User: The target is a helix-turn-helix transcriptional regulator from Rhodobacterales.

Target sequence: MTTLAEFIEASKETQAAIAAKLRISKAYMSDLVNDNRRPGLELAVRIERLTGGKVPASSWISEELHEEPAAGVGEGERAA

Starting nanobody, numbered sequentially: QVQLQESGGGLVQAGGSLRLSCVASGRTEDIYLTVWFRQAPGKERKFVAAITPLATHEAESVKGRFTISRDNAKNTVHLQMNSLKPEDTAVYYCHSYTLRENVQYWGKGTQVTVSS

In silico complex, binder last:
């Protein structure tokens, strides 16, 4: 697996081009590349699919989750 | 809708093995990402391993000992846990994300206890 920054460097595409494909702003893309923000699960999955699995959705999950997941018994919850 | 059920937990001696299963039912064709988390008493829930059609990822603390895999015919994700240590003692939760609904589902958890 690779980081998003590494993928972009190897891809020879601009950050702006990748941001457009992901349907996010240039500012948000910059924050992701520089590790200033983490994507929500929906965006993380879009990044995985765009990169062919080189940047897995799971790579954004911290080793220690400090947020409690929403528990929906028999009911799903919207991913961000 | 999707329901997740974990199984395969139990009491095992250090150095032993367990195989956890997460069986999905309902609209299982929408499931894209499945993650195993674990939570020890009084601790935060931690990432263990994840699988999608494109990638697998095991946490560094379990890499080489745990292997995640999927059996699409049975709508089941497995976590093979080898060389178990007392520090692996926790409740293990299965978590899934669906593409079409953009929704997350959780199982109720299965207890793993590793004795020295």
């Amino acid at each position: 697996m690779t980081t998003l920054a590494e993928f972009i460097e190897a891809s020879k595409e601009t950050q702006a081009a990748i941001a457009a494909k992901l349907r996010i702003s240039k500012a948000y893309m910059s924050d992701l590349v520089n590790d200033n923000r983490r994507p929500g699960l929906e965006l993380a999955v879009r990044i995985e699919r765009l990169t062919g699995g080189k940047v897995p959705a799971s790579s954004w999950i911290s080793e220690e989750l400090h947020e409690e997941p929403a528990a929906g018994v028999g009911e799903g919850e919207r991913a961000a | 809708q999707v329901q997740l059920q974990e199984s395969g937990g139990g009491l095992v001696q250090a150095g032993g093995s367990l195989r956890l299963s997460c069986v999905a039912s309902g609209r299982t064709e929408d499931i894209y990402l499945t993650v195993w988390f674990r939570q020890a008493p009084g601790k935060e829930r931690k990432f263990v391993a994840a699988i999608t059609p494109l990638a697998t990822h095991e946490a560094e603390s379990v890499k080489g000992r745990f292997t995640i895999s999927r059996d699409n015919a049975k709508n089941t994700v497995h976590l093979q846990m080898n060389s178990l240590k007392p520090e692996d003692t926790a409740v293990y939760y299965c978590h899934s994300y669906t593409l079409r609904e953009n929704v997350q589902y959780w199982g109720k958890g299965t207890q793993v206890t590793v004795s020295s």

Expert: Every structure and effect discussed here comes from a computed prediction, not a measurement.

User: In CDR2, H57 touches target M1 and hydrogen-bonds to target S58. How does H57R affect the favourability of binding?

Expert: It is predicted to go up. Arginine hydrogen-bonds to the backbone of target S58 and I61 and forms a salt bridge with E63, probably thanks to its reach and positive charge. This mutant becomes the parent.

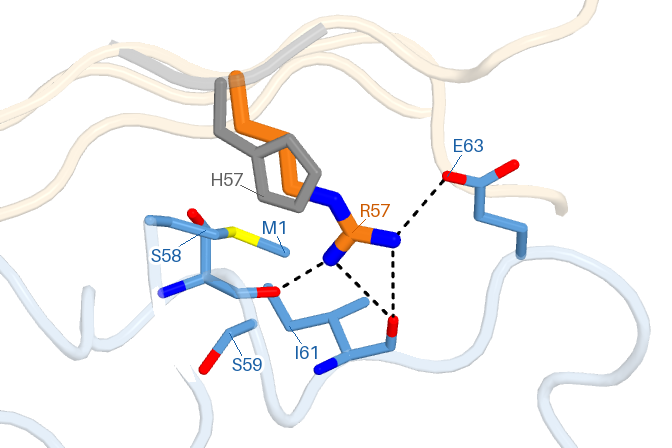
H57R near target M1, S58, I61 and E63, with the old side chain gray, the new one orange and target residues blue. The close-ups each come from a single predicted structure, whose polar contacts are dashed; some don't hold up in repeat predictions, and the text doesn't count them.

User: L54 in CDR2 lies against target E48, G52 and G53. Would ordering L54Y give me a better binder?

Expert: No, a worse one is predicted. Tyrosine keeps those contacts and adds target R49, so the contacts don't explain the drop.

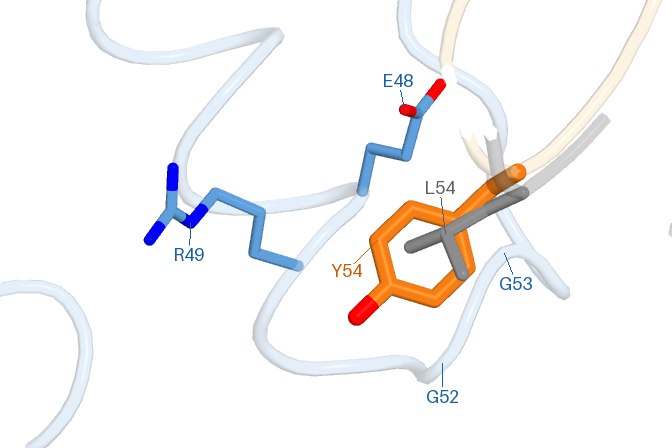
L54Y with target E48, R49, G52 and G53.

User: Is L54E+R57Y stronger than the parent? It replaces that leucine and the arginine paired with target E63.

Expert: No, it is predicted to be far weaker, with no reliable binding position. Glutamate may repel target E48, and tyrosine cannot form the salt bridge, but this mutant cannot separate the two effects.

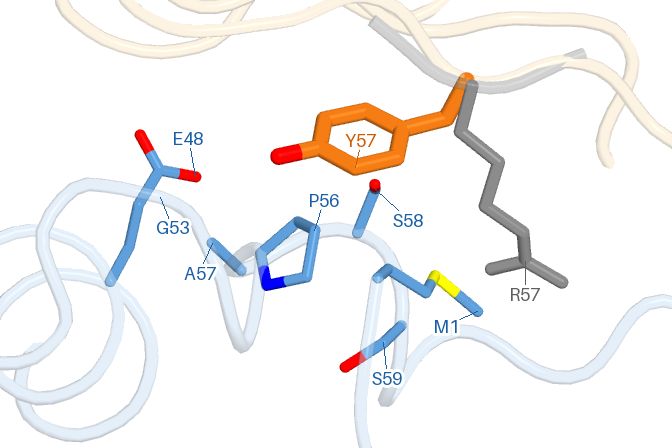
R57Y in the double mutant, laid onto the parent's pose near target P56, A57 and S58.

User: Y97 in CDR3 rests on target L41 and V45. What does Y97N do to binding?

Expert: The prediction is about unchanged. Asparagine touches only L41, but binder L99 now meets both target residues, perhaps compensating for the missing ring. The parent stays.

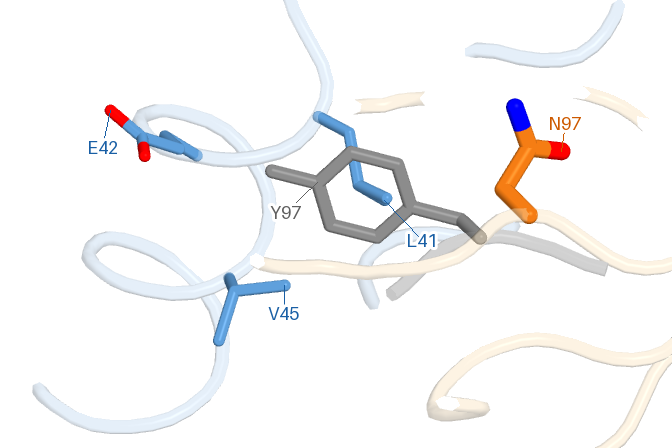
Y97N with target L41, E42 and V45.

User: In CDR2, A55 contacts target P56 and A59 grazes target E63. Would A55M+A59S be a better binder?

Expert: No, the prediction is much worse. Methionine adds target G53 and serine still grazes E63, whose backbone hydrogen bonding switches from binder E60 to F47. Crowding is possible, but neither mutation can be singled out.

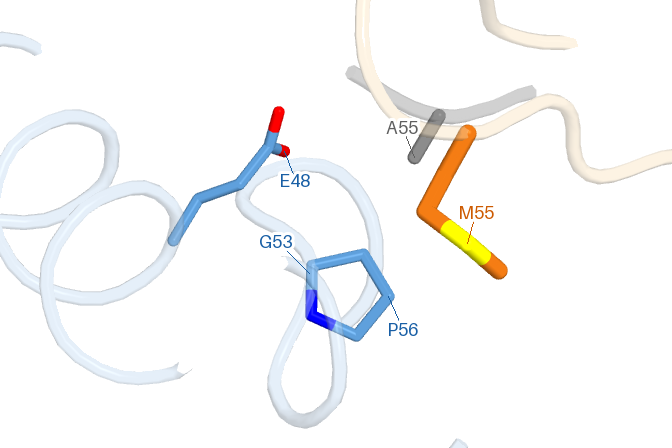
A55M with target E48, G53 and P56.

User: R57 holds target S58, I61 and E63. Is R57Y alone stronger than the parent?

Expert: No, it is predicted to be far weaker and finds no dependable fit. This mutation is thus damaging even without L54E, probably because a bulky, neutral ring cannot reproduce arginine's bonds.

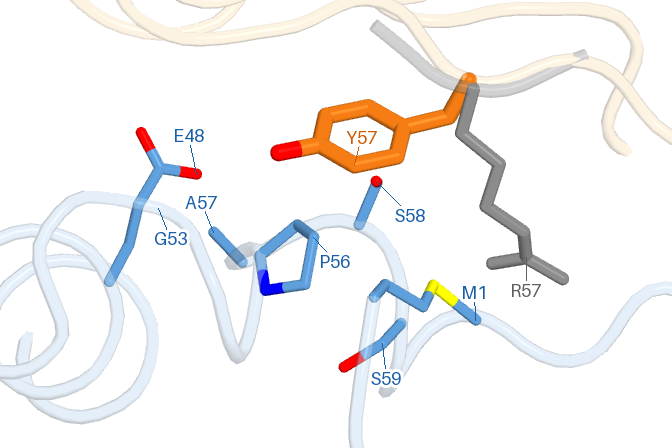
R57Y laid onto the parent's pose near target P56, A57 and S58.

User: Y32 in CDR1 lies along target V45, E48 and R49, hydrogen-bonding to E48. How does Y32V affect binding?

Expert: It becomes less favourable in the prediction. The nanobody shifts, valine touches target L41 and V45, and binder L99 gains nearby contacts. Valine is probably too short and nonpolar to engage E48.

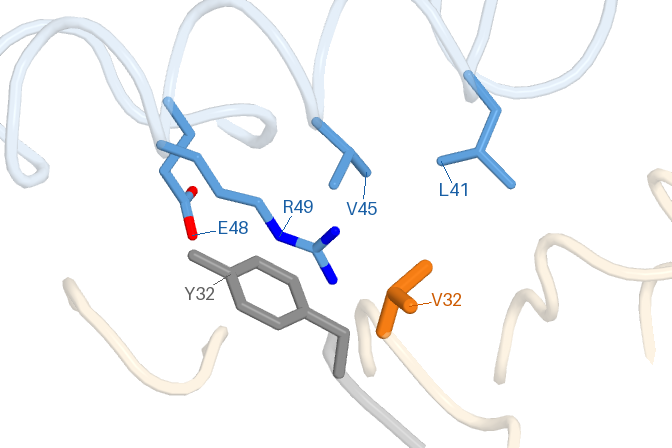
Y32V with target L41, V45, E48 and R49.

User: In CDR3, R100 has no lasting target contact, and V103 only brushes target E77, R78 and A79. Would ordering R100K+V103K get me a better binder?

Expert: Yes, a better one is predicted, and it becomes the parent. Neither lysine makes a lasting contact, but the pose shifts, bringing binder L33 against target L41 and binder L99 against target R49. Extra positive charge may suit this acidic target, though neither mutation can take the credit alone.

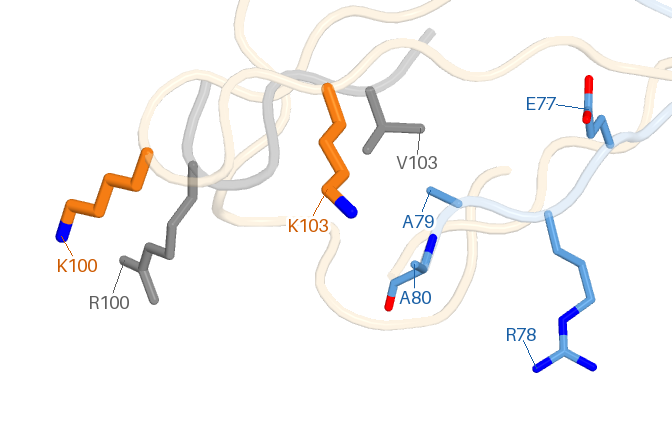
R100K+V103K with target E77, R78, A79 and A80.

User: T52 in CDR2 touches and hydrogen-bonds to target E48. Is T52R stronger than the parent?

Expert: No, the prediction is far weaker, and the complex has no well-defined arrangement. Although its charge complements E48, arginine is probably too large for threonine's space.

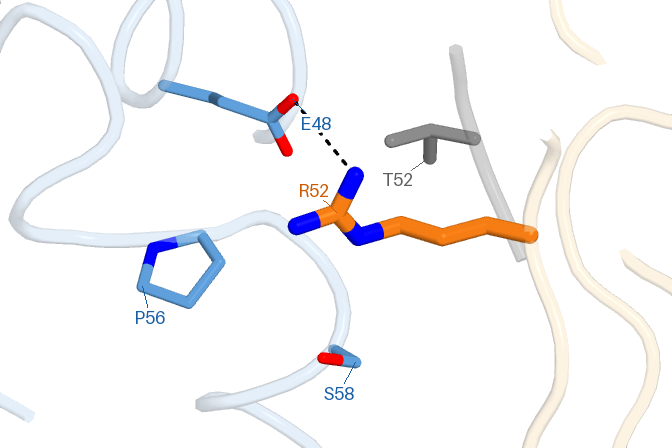
T52R with target E48, P56 and S58.

User: N102 in CDR3 touches and hydrogen-bonds to target E42. How does N102P affect the favourability of binding?

Expert: It is predicted to go down. Proline makes no lasting contact, the pose shifts, and binder L33 and Q104 leave target L41. The lost hydrogen bond or a distorted loop could be responsible.

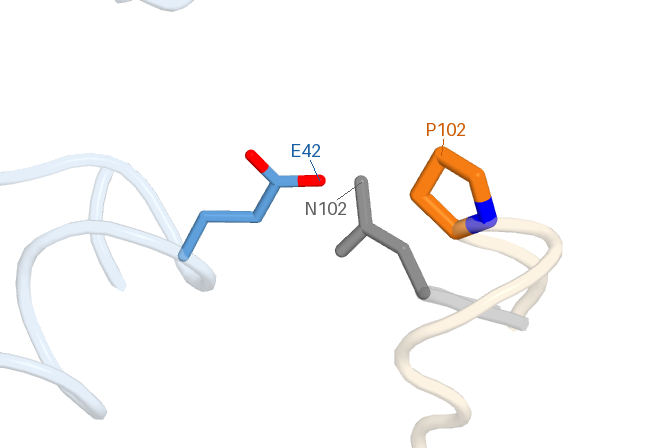
N102P with target E42.

User: L54 still meets target E48, G52 and G53. Would L54Y on the current parent give me a better binder?

Expert: No, an equivalent one is predicted, so the parent stays. Tyrosine touches the same residues in a shifted pose. Its effect seems to depend on the background, but it helps in neither.

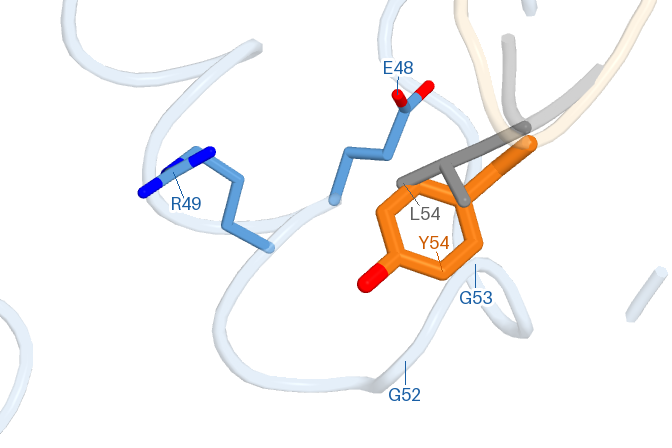
L54Y on the current parent, with target E48, R49, G52 and G53.

User: R57 still bonds to target S58, I61 and E63. Is the reversion R57H stronger than the parent?

Expert: No, it is predicted to be weaker. The pose shifts and histidine returns to target M1 and S58. Losing the salt bridge and backbone bonds is the likely cost.

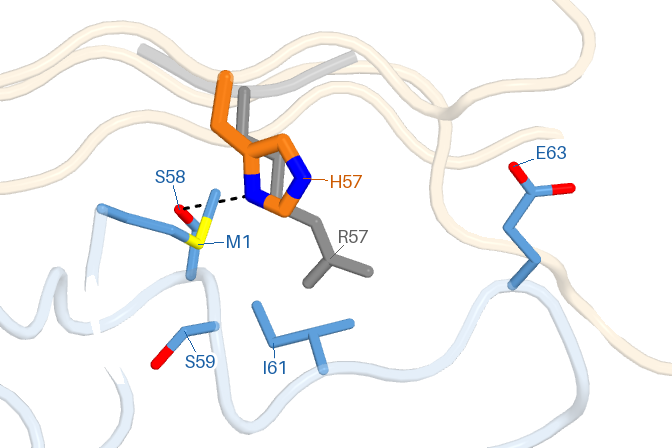
R57H with target M1, S58, I61 and E63.

User: A50 in CDR2 skims target S58, and Y105 in CDR3 contacts target A79. What does A50I+Y105I do to binding?

Expert: Predicted favourability falls sharply. I50 meets target S58 and I61, I105 has no lasting contact, and the shifted pose separates binder A55 from target P56. Added bulk at 50 may push CDR2 away, but the mutations' effects cannot be separated.

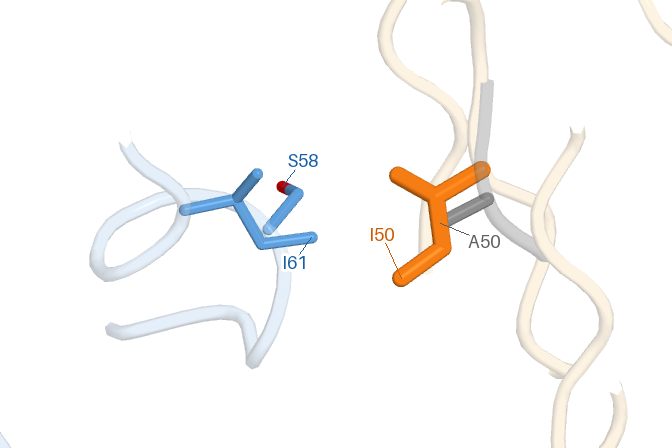
A50I with target S58 and I61.

User: T52 offers its hydroxyl to target E48. Would ordering T52V give me a better binder?

Expert: No, the prediction is worse. Valine touches target S58 instead, and the nanobody moves, taking its L54 off target E48 and bringing its E44 near the like-charged target E67. Valine is about threonine's size, so the hydroxyl probably matters.

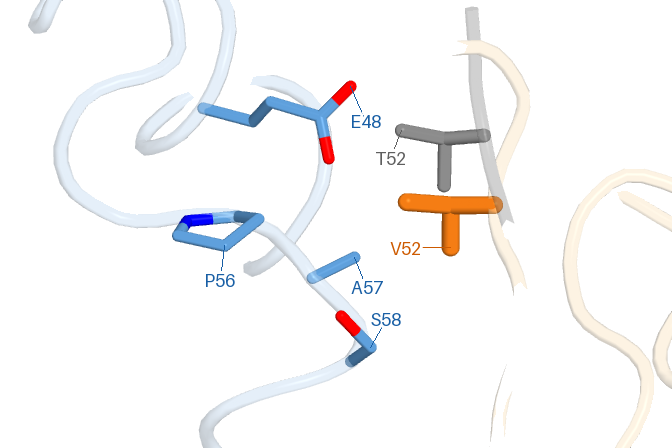
T52V with target E48, P56, A57 and S58.

User: Y32 hydrogen-bonds to target E48, and N102 to target E42. Is Y32K+N102S stronger than the parent?

Expert: No, it is predicted to be much weaker, with no trustworthy docking position. Lysine lacks the ring and serine has less reach, so either could contribute.

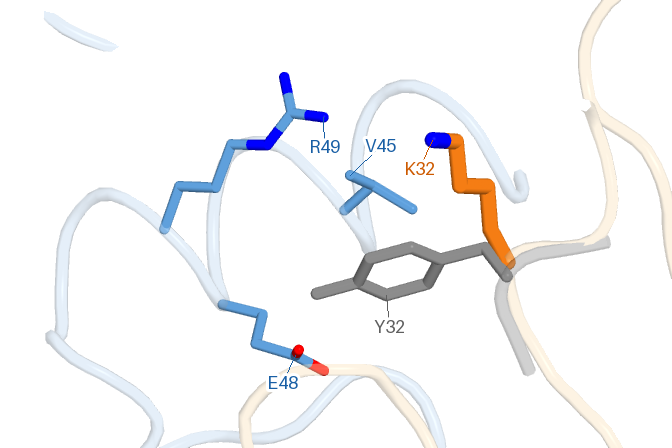
Y32K with target V45, E48 and R49.

User: Y32 spans target V45, E48 and R49, with its hydroxyl on E48. How does Y32F affect binding?

Expert: Predicted favourability drops steeply. Phenylalanine still touches V45 and E48 in a shifted pose, but loses R49 and the hydrogen bond. This points to the hydroxyl, though the contacts don't explain why valine, also lacking it, costs less on an earlier parent.

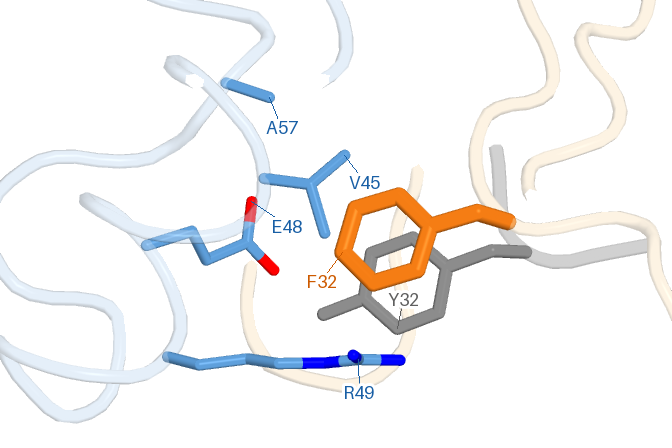
Y32F with target V45, E48, R49 and A57.

User: L99 in CDR3 rests against target R49. Would L99P give me a better binder?

Expert: Yes, a better one is predicted, and it becomes the parent. The pose shifts, proline settles on target V45, and binder Y97 hydrogen-bonds to the backbone of target E42. Binder L33 leaves target L41, and binder N102 releases E42, so that bond appears dispensable. Proline may stiffen the loop in a suitable shape.

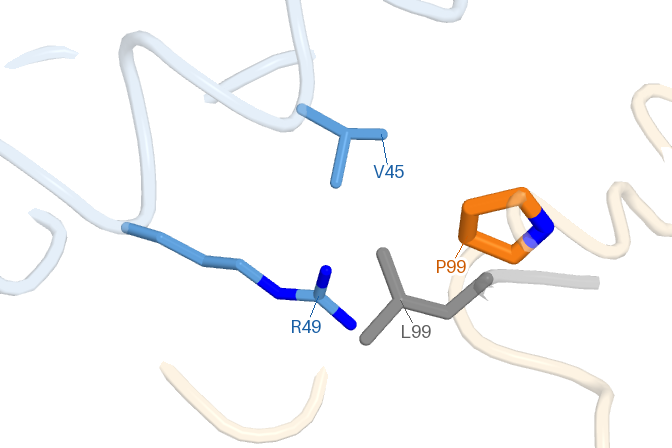
L99P with target V45 and R49.

User: Which design is best overall, and what does this target want from a binder?

Expert: The best is H57R+L99P+R100K+V103K, which has a confidently modelled interface and is predicted to bind far better than the starting nanobody.

Final sequence: QVQLQESGGGLVQAGGSLRLSCVASGRTEDIYLTVWFRQAPGKERKFVAAITPLATREAESVKGRFTISRDNAKNTVHLQMNSLKPEDTAVYYCHSYTPKENKQYWGKGTQVTVSS

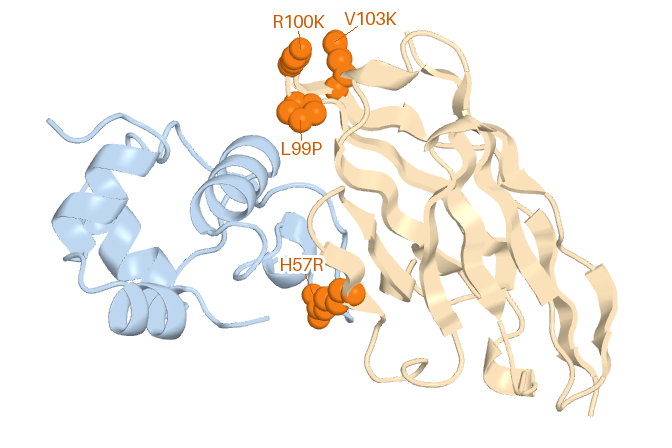
The final complex, with the target pale blue, the binder pale orange and side chains that differ from the start as orange spheres.

The predictions favour two polar anchors. Target E48 takes hydrogen bonds from binder Y32 and T52, which call for a hydroxyl-bearing ring and a small hydroxyl side chain, respectively. Target E63 and the backbone of S58 and I61 suit a long, positive arginine at binder position 57.

Nonpolar contacts surround these anchors. Binder L54 and A55 cover target G52, G53 and P56, binder V35 and F47 meet target I61, and binder Y97, P99 and Q104 cover target L41 and V45. Proline is favoured at 99, position 97 tolerates asparagine, and lysines at 100 and 103 help as a pair.

The predictions argue against removing either hydroxyl, putting arginine at 52, a ring at 57 or proline at 102. Tyrosine at 54 brings no gain, and added bulk at 50 or 55 is suspect, though each appears only alongside another mutation.